# Edits to an antibody Fv against a GreA/GreB family elongation factor

The target was a GreA/GreB family elongation factor from Myxococcia.

Target sequence (residues cited without a prefix): MDVKSHFIEELKQVYRDRIASAGRAESEAAAEADQVHADARQREDAKSAAMLGRLESGHRRRRRQAVAEMESLLEFAEKGLRRFAAADRVDLGALVDVRIEDDGGEEERTLFFLPVGAGAELAGPGGDGWVQVVTPRSPVGKALLRARAGDSFEIVIDGRDREWTVVDVG

Starting Fv (heavy chain H: and light chain L:, each numbered sequentially): VH: QVQLQQSRAELARPGASVKMSCKASGYIFSNYFMQWVKQRPGQALEWIGYIEVDIGEAKNNQKFKDKATLTADKSSSTAYMQLSSLTSDDSAVYYCARGNPFRSYWGQGTTLTVSS VL: DIVLTQSPAILSVTPGDSVSLSCRASQSVESYLHWYQQRSHESPRLLITYASNRASGIPSRFSGNGSGTDFTLNINSVETEDFGMYFCQQSSPEGTTFGGGTKLEIK

Folding the sequences together gives this model.
Amino acid sequence: MDVKSHFIEELKQVYRDRIASAGRAESEAAAEADQVHADARQREDAKSAAMLGRLESGHRRRRRQAVAEMESLLEFAEKGLRRFAAADRVDLGALVDVRIEDDGGEEERTLFFLPVGAGAELAGPGGDGWVQVVTPRSPVGKALLRARAGDSFEIVIDGRDREWTVVDVG
Amino acid sequence: QVQLQQSRAELARPGASVKMSCKASGYIFSNYFMQWVKQRPGQALEWIGYIEVDIGEAKNNQKFKDKATLTADKSSSTAYMQLSSLTSDDSAVYYCARGNPFRSYWGQGTTLTVSS
Amino acid sequence: DIVLTQSPAILSVTPGDSVSLSCRASQSVESYLHWYQQRSHESPRLLITYASNRASGIPSRFSGNGSGTDFTLNINSVETEDFGMYFCQQSSPEGTTFGGGTKLEIK
């Protein structure tokens, strides 16, 4: 198993957990709504029941979203994970080392450029290290798409302006 | 840029202890293990162990269990290795190293000479 | 302990030659096998990770293959900067070990 396959398996587990968590929350909201209806038979509280119904629908939507994203991940991974040379441009499937700088100093991060899973943090083999998942739809992802090692960008996130430099692509 | 700056060469007497340092910069220190490796002159690399910087727990090669103590100070981004009960077999270059999925970063090495 | 046996111990070649270096594990390490280069008086440099993945900045003339117990590092068209020591390393959960090395030297 190569290191990219390791991270894909970690992200699959993130989605399994999200699907299970949203499914439990959906079931709990449905059960609570049934109890409210049963308890308020004489003077039905339509507002409480409607609120619990909206909660159930919200959890169902999140569960379905997570299933759809996991299916996208599986389809992407099925095609095989591309190998990137150091001179290649960032694209889906790349591991990207970046240096992030501001007045307070600098830090390096490793990003995994994927179609889904934005913001997930995935532990490396044996728990050593981690990567952060980035998708093309985020401000960082938009700046990084098609970038090469050595390219720099100023990216504003939450009012904070920091310089991001692509150090390596792999 | 990621850098691992190791402490100066050490000269020690048999039976003494030494403590070496490895100062990390250019990355989030607690996100990675710090590995330690021994190399005697003209010989192969020998894994000593690693420190899980985030939680302060070490895992040592059994051969080095009573020889090397690995620690880390998050506030100074510095990993330490203490070698105890020194003998001439401990004369070597010692490296610290940090990995990522397609790179590793190595310190420049600290040479230890143990002589009577 | 997992023992890594590298062969040959010394490989003498002329620049431009293509070579293969062997690393054999005493038991399966799956794909958790890595290759390092070490030039005289320098720290090790990662070449190949997880049997076949070129590390960042490593020229395409380096490639790795194998799984389980038998692994190969290939260097196509050796260049003068390639002379030095080559080590394999396994990173199983039971602990890291290194091979004894292969010295690549100019004929």

Every structure and binding outcome described here was predicted, and none was measured.

## Trial 1: H:F33->W

H:F33->W in CDR-H1 scored far below the parent sequence, at this point the starting Fv. The phenylalanine had rested against target loop residues G127 and D128, with a backbone hydrogen bond to D128. With tryptophan, the complex could not be modelled reliably, possibly because the larger ring did not fit beside the loop. H:F33 was kept.

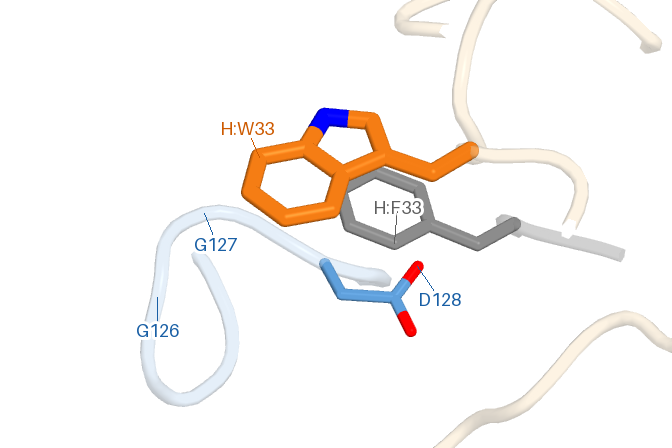
H:F33->W, with the old side chain in gray, the new one in orange and target G126, G127 and D128 in blue. In every panel, a dashed line is a polar contact in that particular model; a bond that most other predictions lack is treated as absent in the text.

## Trial 2: H:Y32->W

The neighboring edit H:Y32->W was expected to hurt severely and was dropped. The tyrosine had lain against G129, whereas the variant had no dependable placement on the target. Glycine lets a ring approach the backbone closely, which may have left little room for an indole.

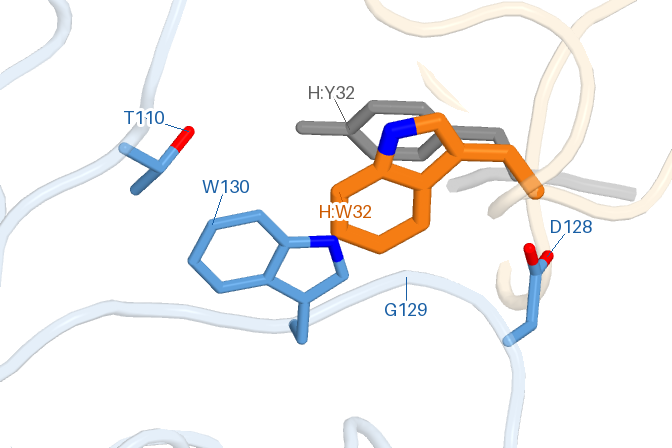
H:Y32->W laid onto the earlier design's pose, with target T110, D128, G129 and W130.

## Trial 3: H:D54->R

H:D54->R in CDR-H2 scored above the parent sequence and was carried forward. The aspartate had made no persistent contact, while the arginine reached W130. Its flat, positively charged guanidinium group is well suited to an aromatic face, a plausible source of the gain. Elsewhere, H:I28 picked up a contact with R109.

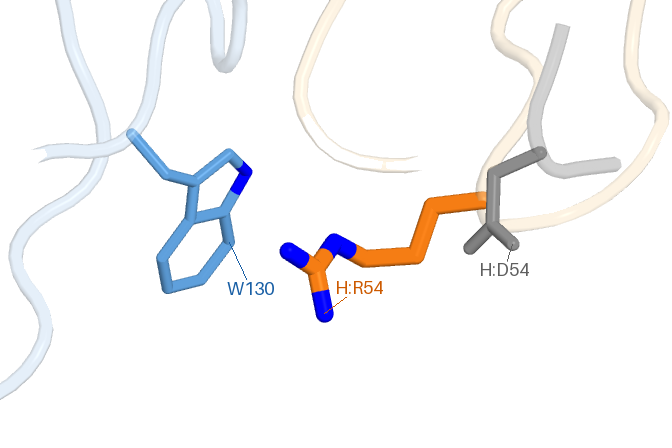
H:D54->R beside target W130.

## Trial 4: H:Y27->F

The CDR-H1 variant H:Y27->F scored below the parent sequence and was discarded. The tyrosine had grazed E107 and E108, and the phenylalanine grazed E106 and E107. Larger changes occurred nearby: H:N31 and H:Y32 lost their contacts with G129, and H:I28 left R109. New interactions, including hydrogen bonds from H:Y32 and H:Q35 to the target backbone, apparently did not compensate. The hydroxyl may have helped position CDR-H1.

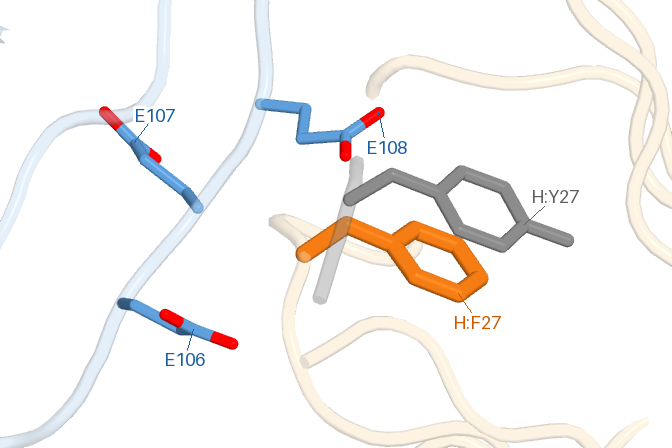
H:Y27->F with target E106, E107 and E108.

## Trial 5: H:R54->Y

H:R54->Y scored far below the parent sequence, so arginine stayed. In place of the complex in which H:R54 lay against W130, no trustworthy arrangement emerged. An uncharged aromatic ring seemed a poor substitute for a flexible, cationic side chain beside this tryptophan.

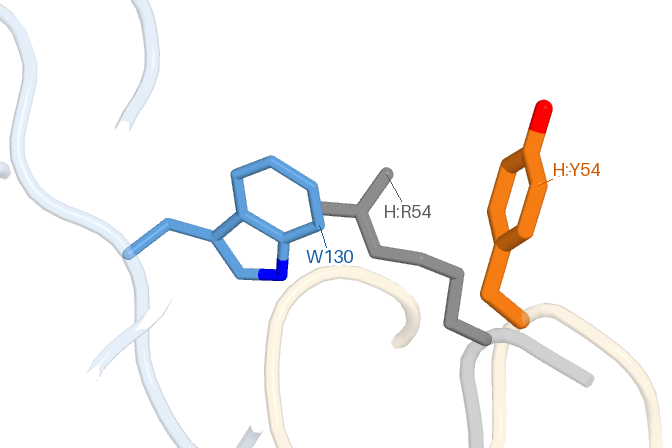
H:R54->Y shown with target W130.

## Trial 6: H:Q35->N

Shortening a CDR-H1 amide with H:Q35->N left the design about level with the parent sequence, which was retained. A marginal contact with D128 gave way to an equally marginal one with G127. A salt bridge from H:R54 to E121 and a hydrogen bond from H:N100 to D97 were among the gains, while CDR-H1 contacts with R109 and G129 disappeared. These changes may have offset one another.

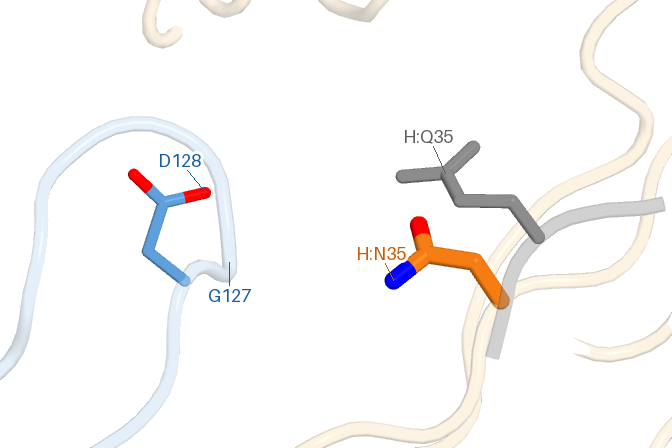
H:Q35->N near target G127 and D128.

## Trial 7: L:Y50->V

L:Y50->V in CDR-L2 was expected to help and became part of the parent sequence. The tyrosine had packed against V3, yet the valine made no lasting contact of its own. Instead, L:Y32 left P125 and formed a hydrogen bond to the backbone of M1, and L:N53 recovered a hydrogen bond to R83 seen in the starting design. Removing the bulky ring may have let its neighbors settle more favorably.

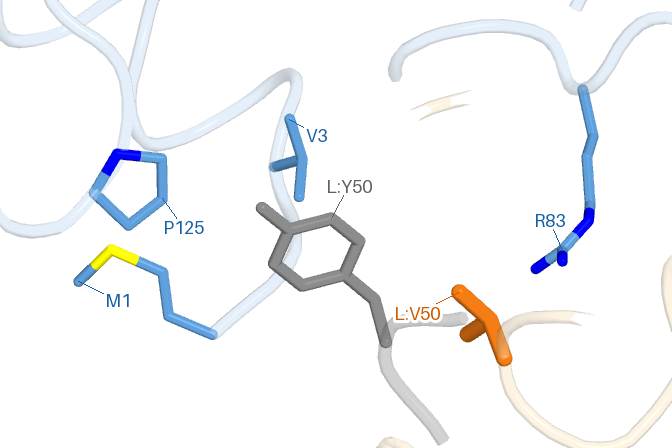
L:Y50->V with target M1, V3, R83 and P125.

## Trial 8: H:R54->K

With H:R54->K, the design scored below the parent sequence and was set aside. Lysine preserved the positive charge but only brushed W130, against which arginine had packed. Charge alone therefore appeared insufficient, and the broad guanidinium surface probably mattered too.

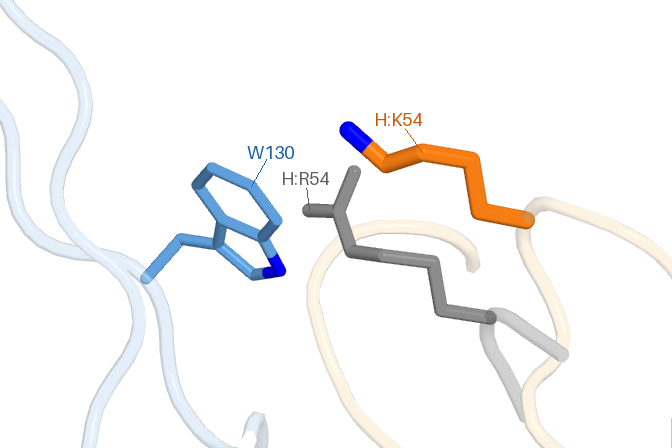
H:R54->K next to target W130.

## Trial 9: L:Y32->L

L:Y32->L in CDR-L1 was expected to hurt and was not adopted. Leucine has no hydroxyl, and the hydrogen bond to the M1 backbone was reduced to a faint touch. In the heavy chain, H:N31 lost its backbone bond with G129 and its packing against W130, and H:F33 lost its bond to D128. Other contacts appeared, including H:F33 with W130, but the result suggested that the tyrosine helped steady the wider interface.

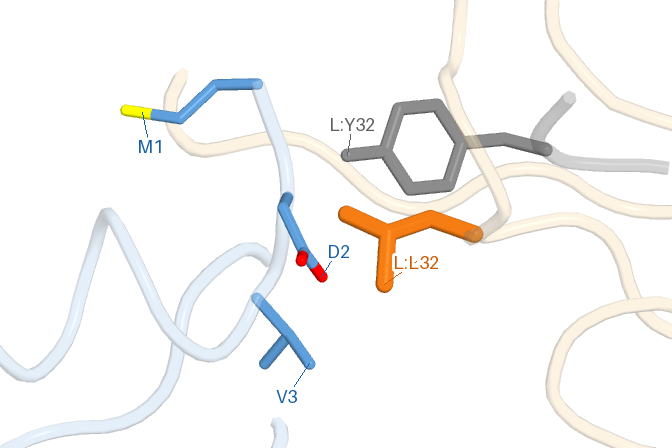
L:Y32->L beside target M1, D2 and V3.

## Trial 10: H:R54->Q

The H:R54->Q variant scored far below the parent sequence and was rejected. Glutamine is polar but neutral and shorter than arginine, and it yielded no reliable model of the complex. Together, the variants at H:54 suggested that W130 favored reach, a planar tip and positive charge in combination. The contacts did not explain why the original aspartate had supported a defined complex when glutamine and tyrosine did not.

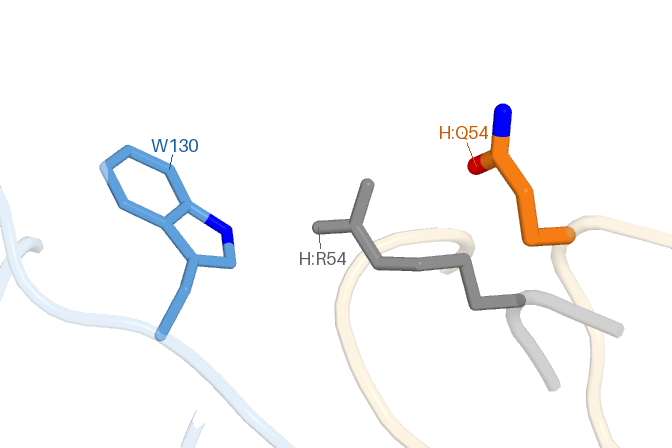
H:R54->Q with target W130.

## Trial 11: H:P101->I

H:P101->I in CDR-H3 scored far above the parent sequence and was carried forward. The proline had touched F7 in the starting design but had no consistent partner by this stage. Isoleucine packed against V3 on a target helix and L95 on a strand, and hydrogen bonds formed from H:N100 to D97 and from H:Y32 to T110. Covering these nonpolar residues with a branched aliphatic side chain likely drove the gain, perhaps aided by release of the proline's backbone constraint.

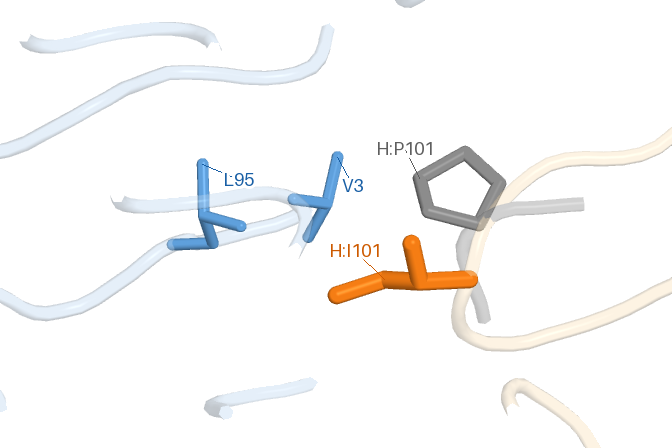
H:P101->I with target V3 and L95.

## Trial 12: H:S30->T

Adding a methyl group to CDR-H1 through H:S30->T was expected to hurt greatly, and serine was kept. Both residues only skimmed W130, but the Fv shifted on the target. The backbone bonds from H:G26 to E108 and from H:N31 to G129 were lost, while new contacts formed with T110, E121 and W130. Branching close to the backbone may have altered the loop's shape, since the direct contact offered no explanation.

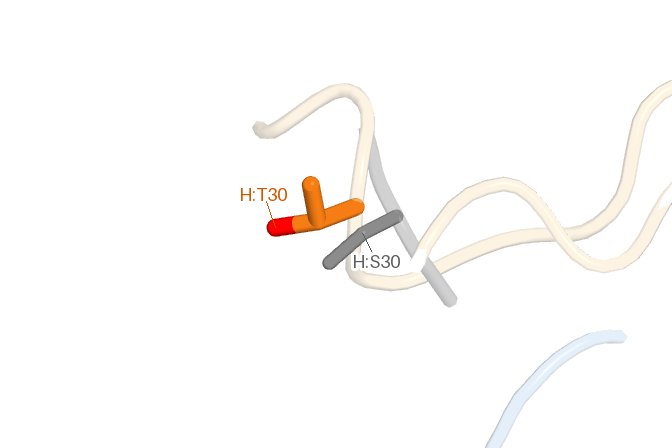
H:S30->T, with no target residue close enough to be drawn.

## Trial 13: L:S91->V

L:S91->V in CDR-L3 scored far below the parent sequence and was dropped. The serine had no regular target contact, and the valine came just within reach of P125 and G126. CDR-H3 gained interactions, including a salt bridge from H:R103 to D97, but H:G26 and H:N31 lost their backbone bonds with E108, G129 and W130. The extra bulk may have nudged the target out of alignment with CDR-H1.

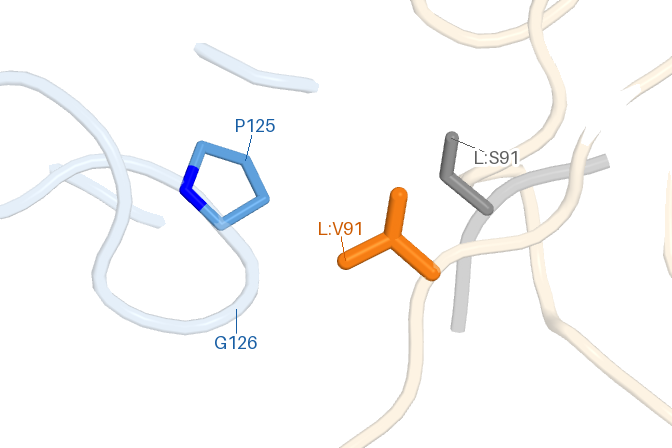
L:S91->V near target P125 and G126.

## Trial 14: H:F102->V

The CDR-H3 edit H:F102->V was expected to hurt badly, and the parent sequence stood. The phenylalanine had spanned L95, D97, D168, V169 and G170 on the target's strands. With valine, no convincing complex was predicted. Although also hydrophobic, valine was probably too short to cover this broad patch.

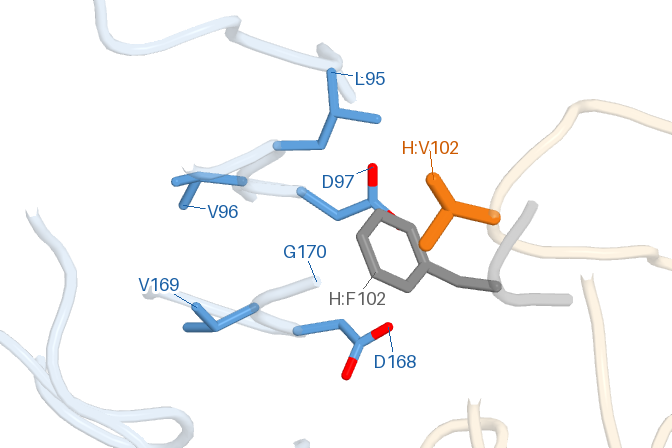
H:F102->V with target L95, V96, D97, D168, V169 and G170.

## Trial 15: H:I28->T

H:I28->T in CDR-H1 scored far below the parent sequence and was discarded. Isoleucine had lain across E107 and R109, whereas threonine scarcely reached E107. The contact between H:V2 and E108 and the backbone bond between H:N31 and G129 also vanished, despite gains at E121 and P125. Glutamate and arginine have nonpolar stems beneath their charged tips, which the larger, more hydrophobic isoleucine probably covered better.

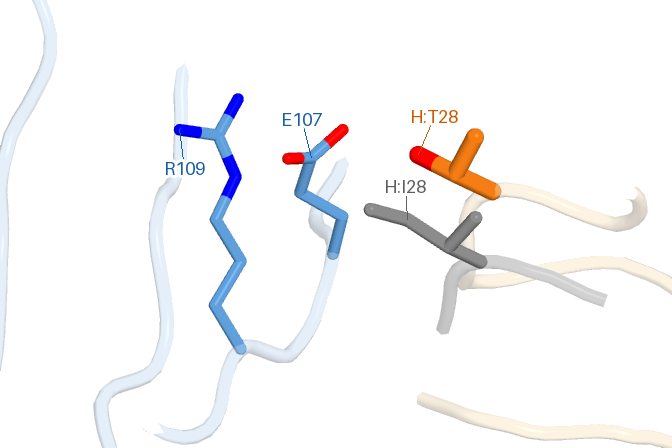
H:I28->T beside target E107 and R109.

## Trial 16: H:E52->V

The design carrying H:E52->V in CDR-H2 scored far below the parent sequence and was not kept. Glutamate had lightly touched G126 and G127, and valine lightly touched W130 instead. The Fv moved, losing the contacts of H:V2 and H:G26 with E108 and the bond from H:N31 to G129. A branched, nonpolar residue may have been a poor match for the backbone of this glycine-rich loop.

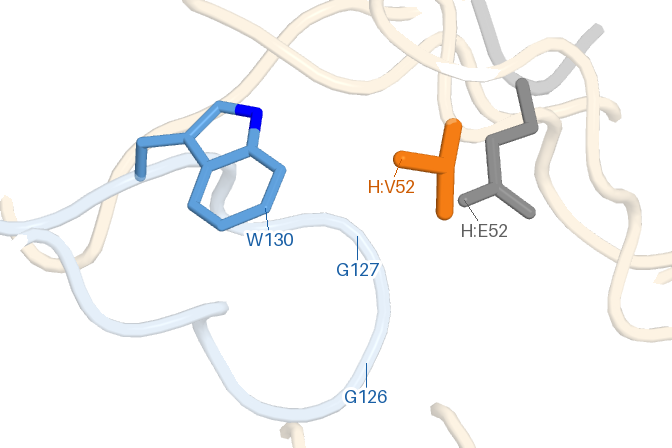
H:E52->V with target G126, G127 and W130.

## Trial 17: H:Y105->G

Removing a CDR-H3 side chain with H:Y105->G was expected to hurt severely, so tyrosine remained. It had formed a hydrogen bond to E108, and without it the Fv could not be placed with confidence. Both the missing bond and the flexibility of glycine could have contributed.

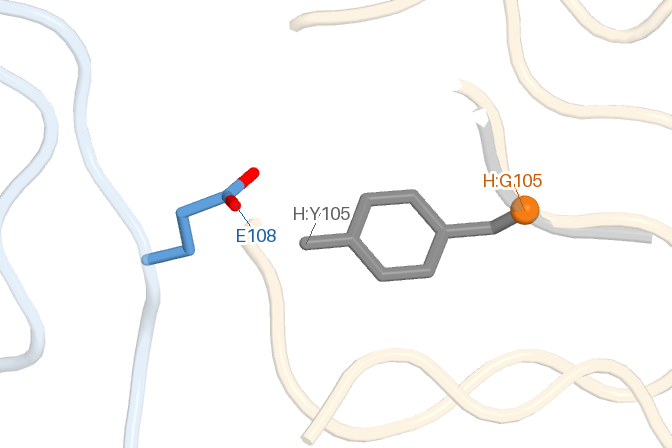
H:Y105->G laid onto the earlier design's pose, with target E108.

## The design with H:D54->R/H:P101->I/L:Y50->V

The best design overall carried H:D54->R/H:P101->I/L:Y50->V. It scored far above the starting Fv, and its interface was predicted with confidence.

Final Fv: VH: QVQLQQSRAELARPGASVKMSCKASGYIFSNYFMQWVKQRPGQALEWIGYIEVRIGEAKNNQKFKDKATLTADKSSSTAYMQLSSLTSDDSAVYYCARGNIFRSYWGQGTTLTVSS VL: DIVLTQSPAILSVTPGDSVSLSCRASQSVESYLHWYQQRSHESPRLLITVASNRASGIPSRFSGNGSGTDFTLNINSVETEDFGMYFCQQSSPEGTTFGGGTKLEIK

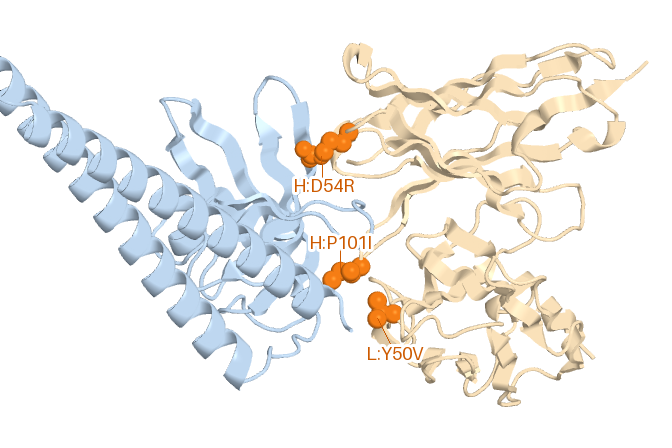
The whole final complex, with the target in pale blue, the binder in pale orange and the side chains changed by H:D54->R/H:P101->I/L:Y50->V as orange spheres.

## What the predictions favored against this target

The predictions favored substantial hydrophobic side chains in CDR-H3: a branched aliphatic residue at H:101 against V3 and L95, and an aromatic ring at H:102 across the strands around L95 and V169. Polar contacts bordered this patch, with H:N100 meeting D97 and both H:R103 and L:S56 meeting D168, although these positions were not edited. At E108, the models retained a salt bridge from H:R98 and favored a hydrogen-bonding tyrosine at H:105.

Along the target loop from G126 to W130, the preferred residues were tyrosine at H:32, phenylalanine at H:33 and arginine at H:54. Isoleucine at H:28 suited the nearby strand at E107 and R109. In the light chain, the predictions favored a smaller residue, valine, at L:50 and a tyrosine at L:32 able to bond to the M1 backbone.

The changes to avoid were tryptophan at H:32 or H:33, smaller side chains at H:28, H:102 or H:105, and the tested alternatives to arginine at H:54. Branched replacements at H:30, H:52 and L:91 were also strongly disfavored, even though the original residues made little or no contact. Each cost the backbone hydrogen bonds from H:G26 to E108 and from H:N31 to G129, suggesting that keeping CDR-H1 aligned with the target mattered more for predicted binding than adding contacts elsewhere.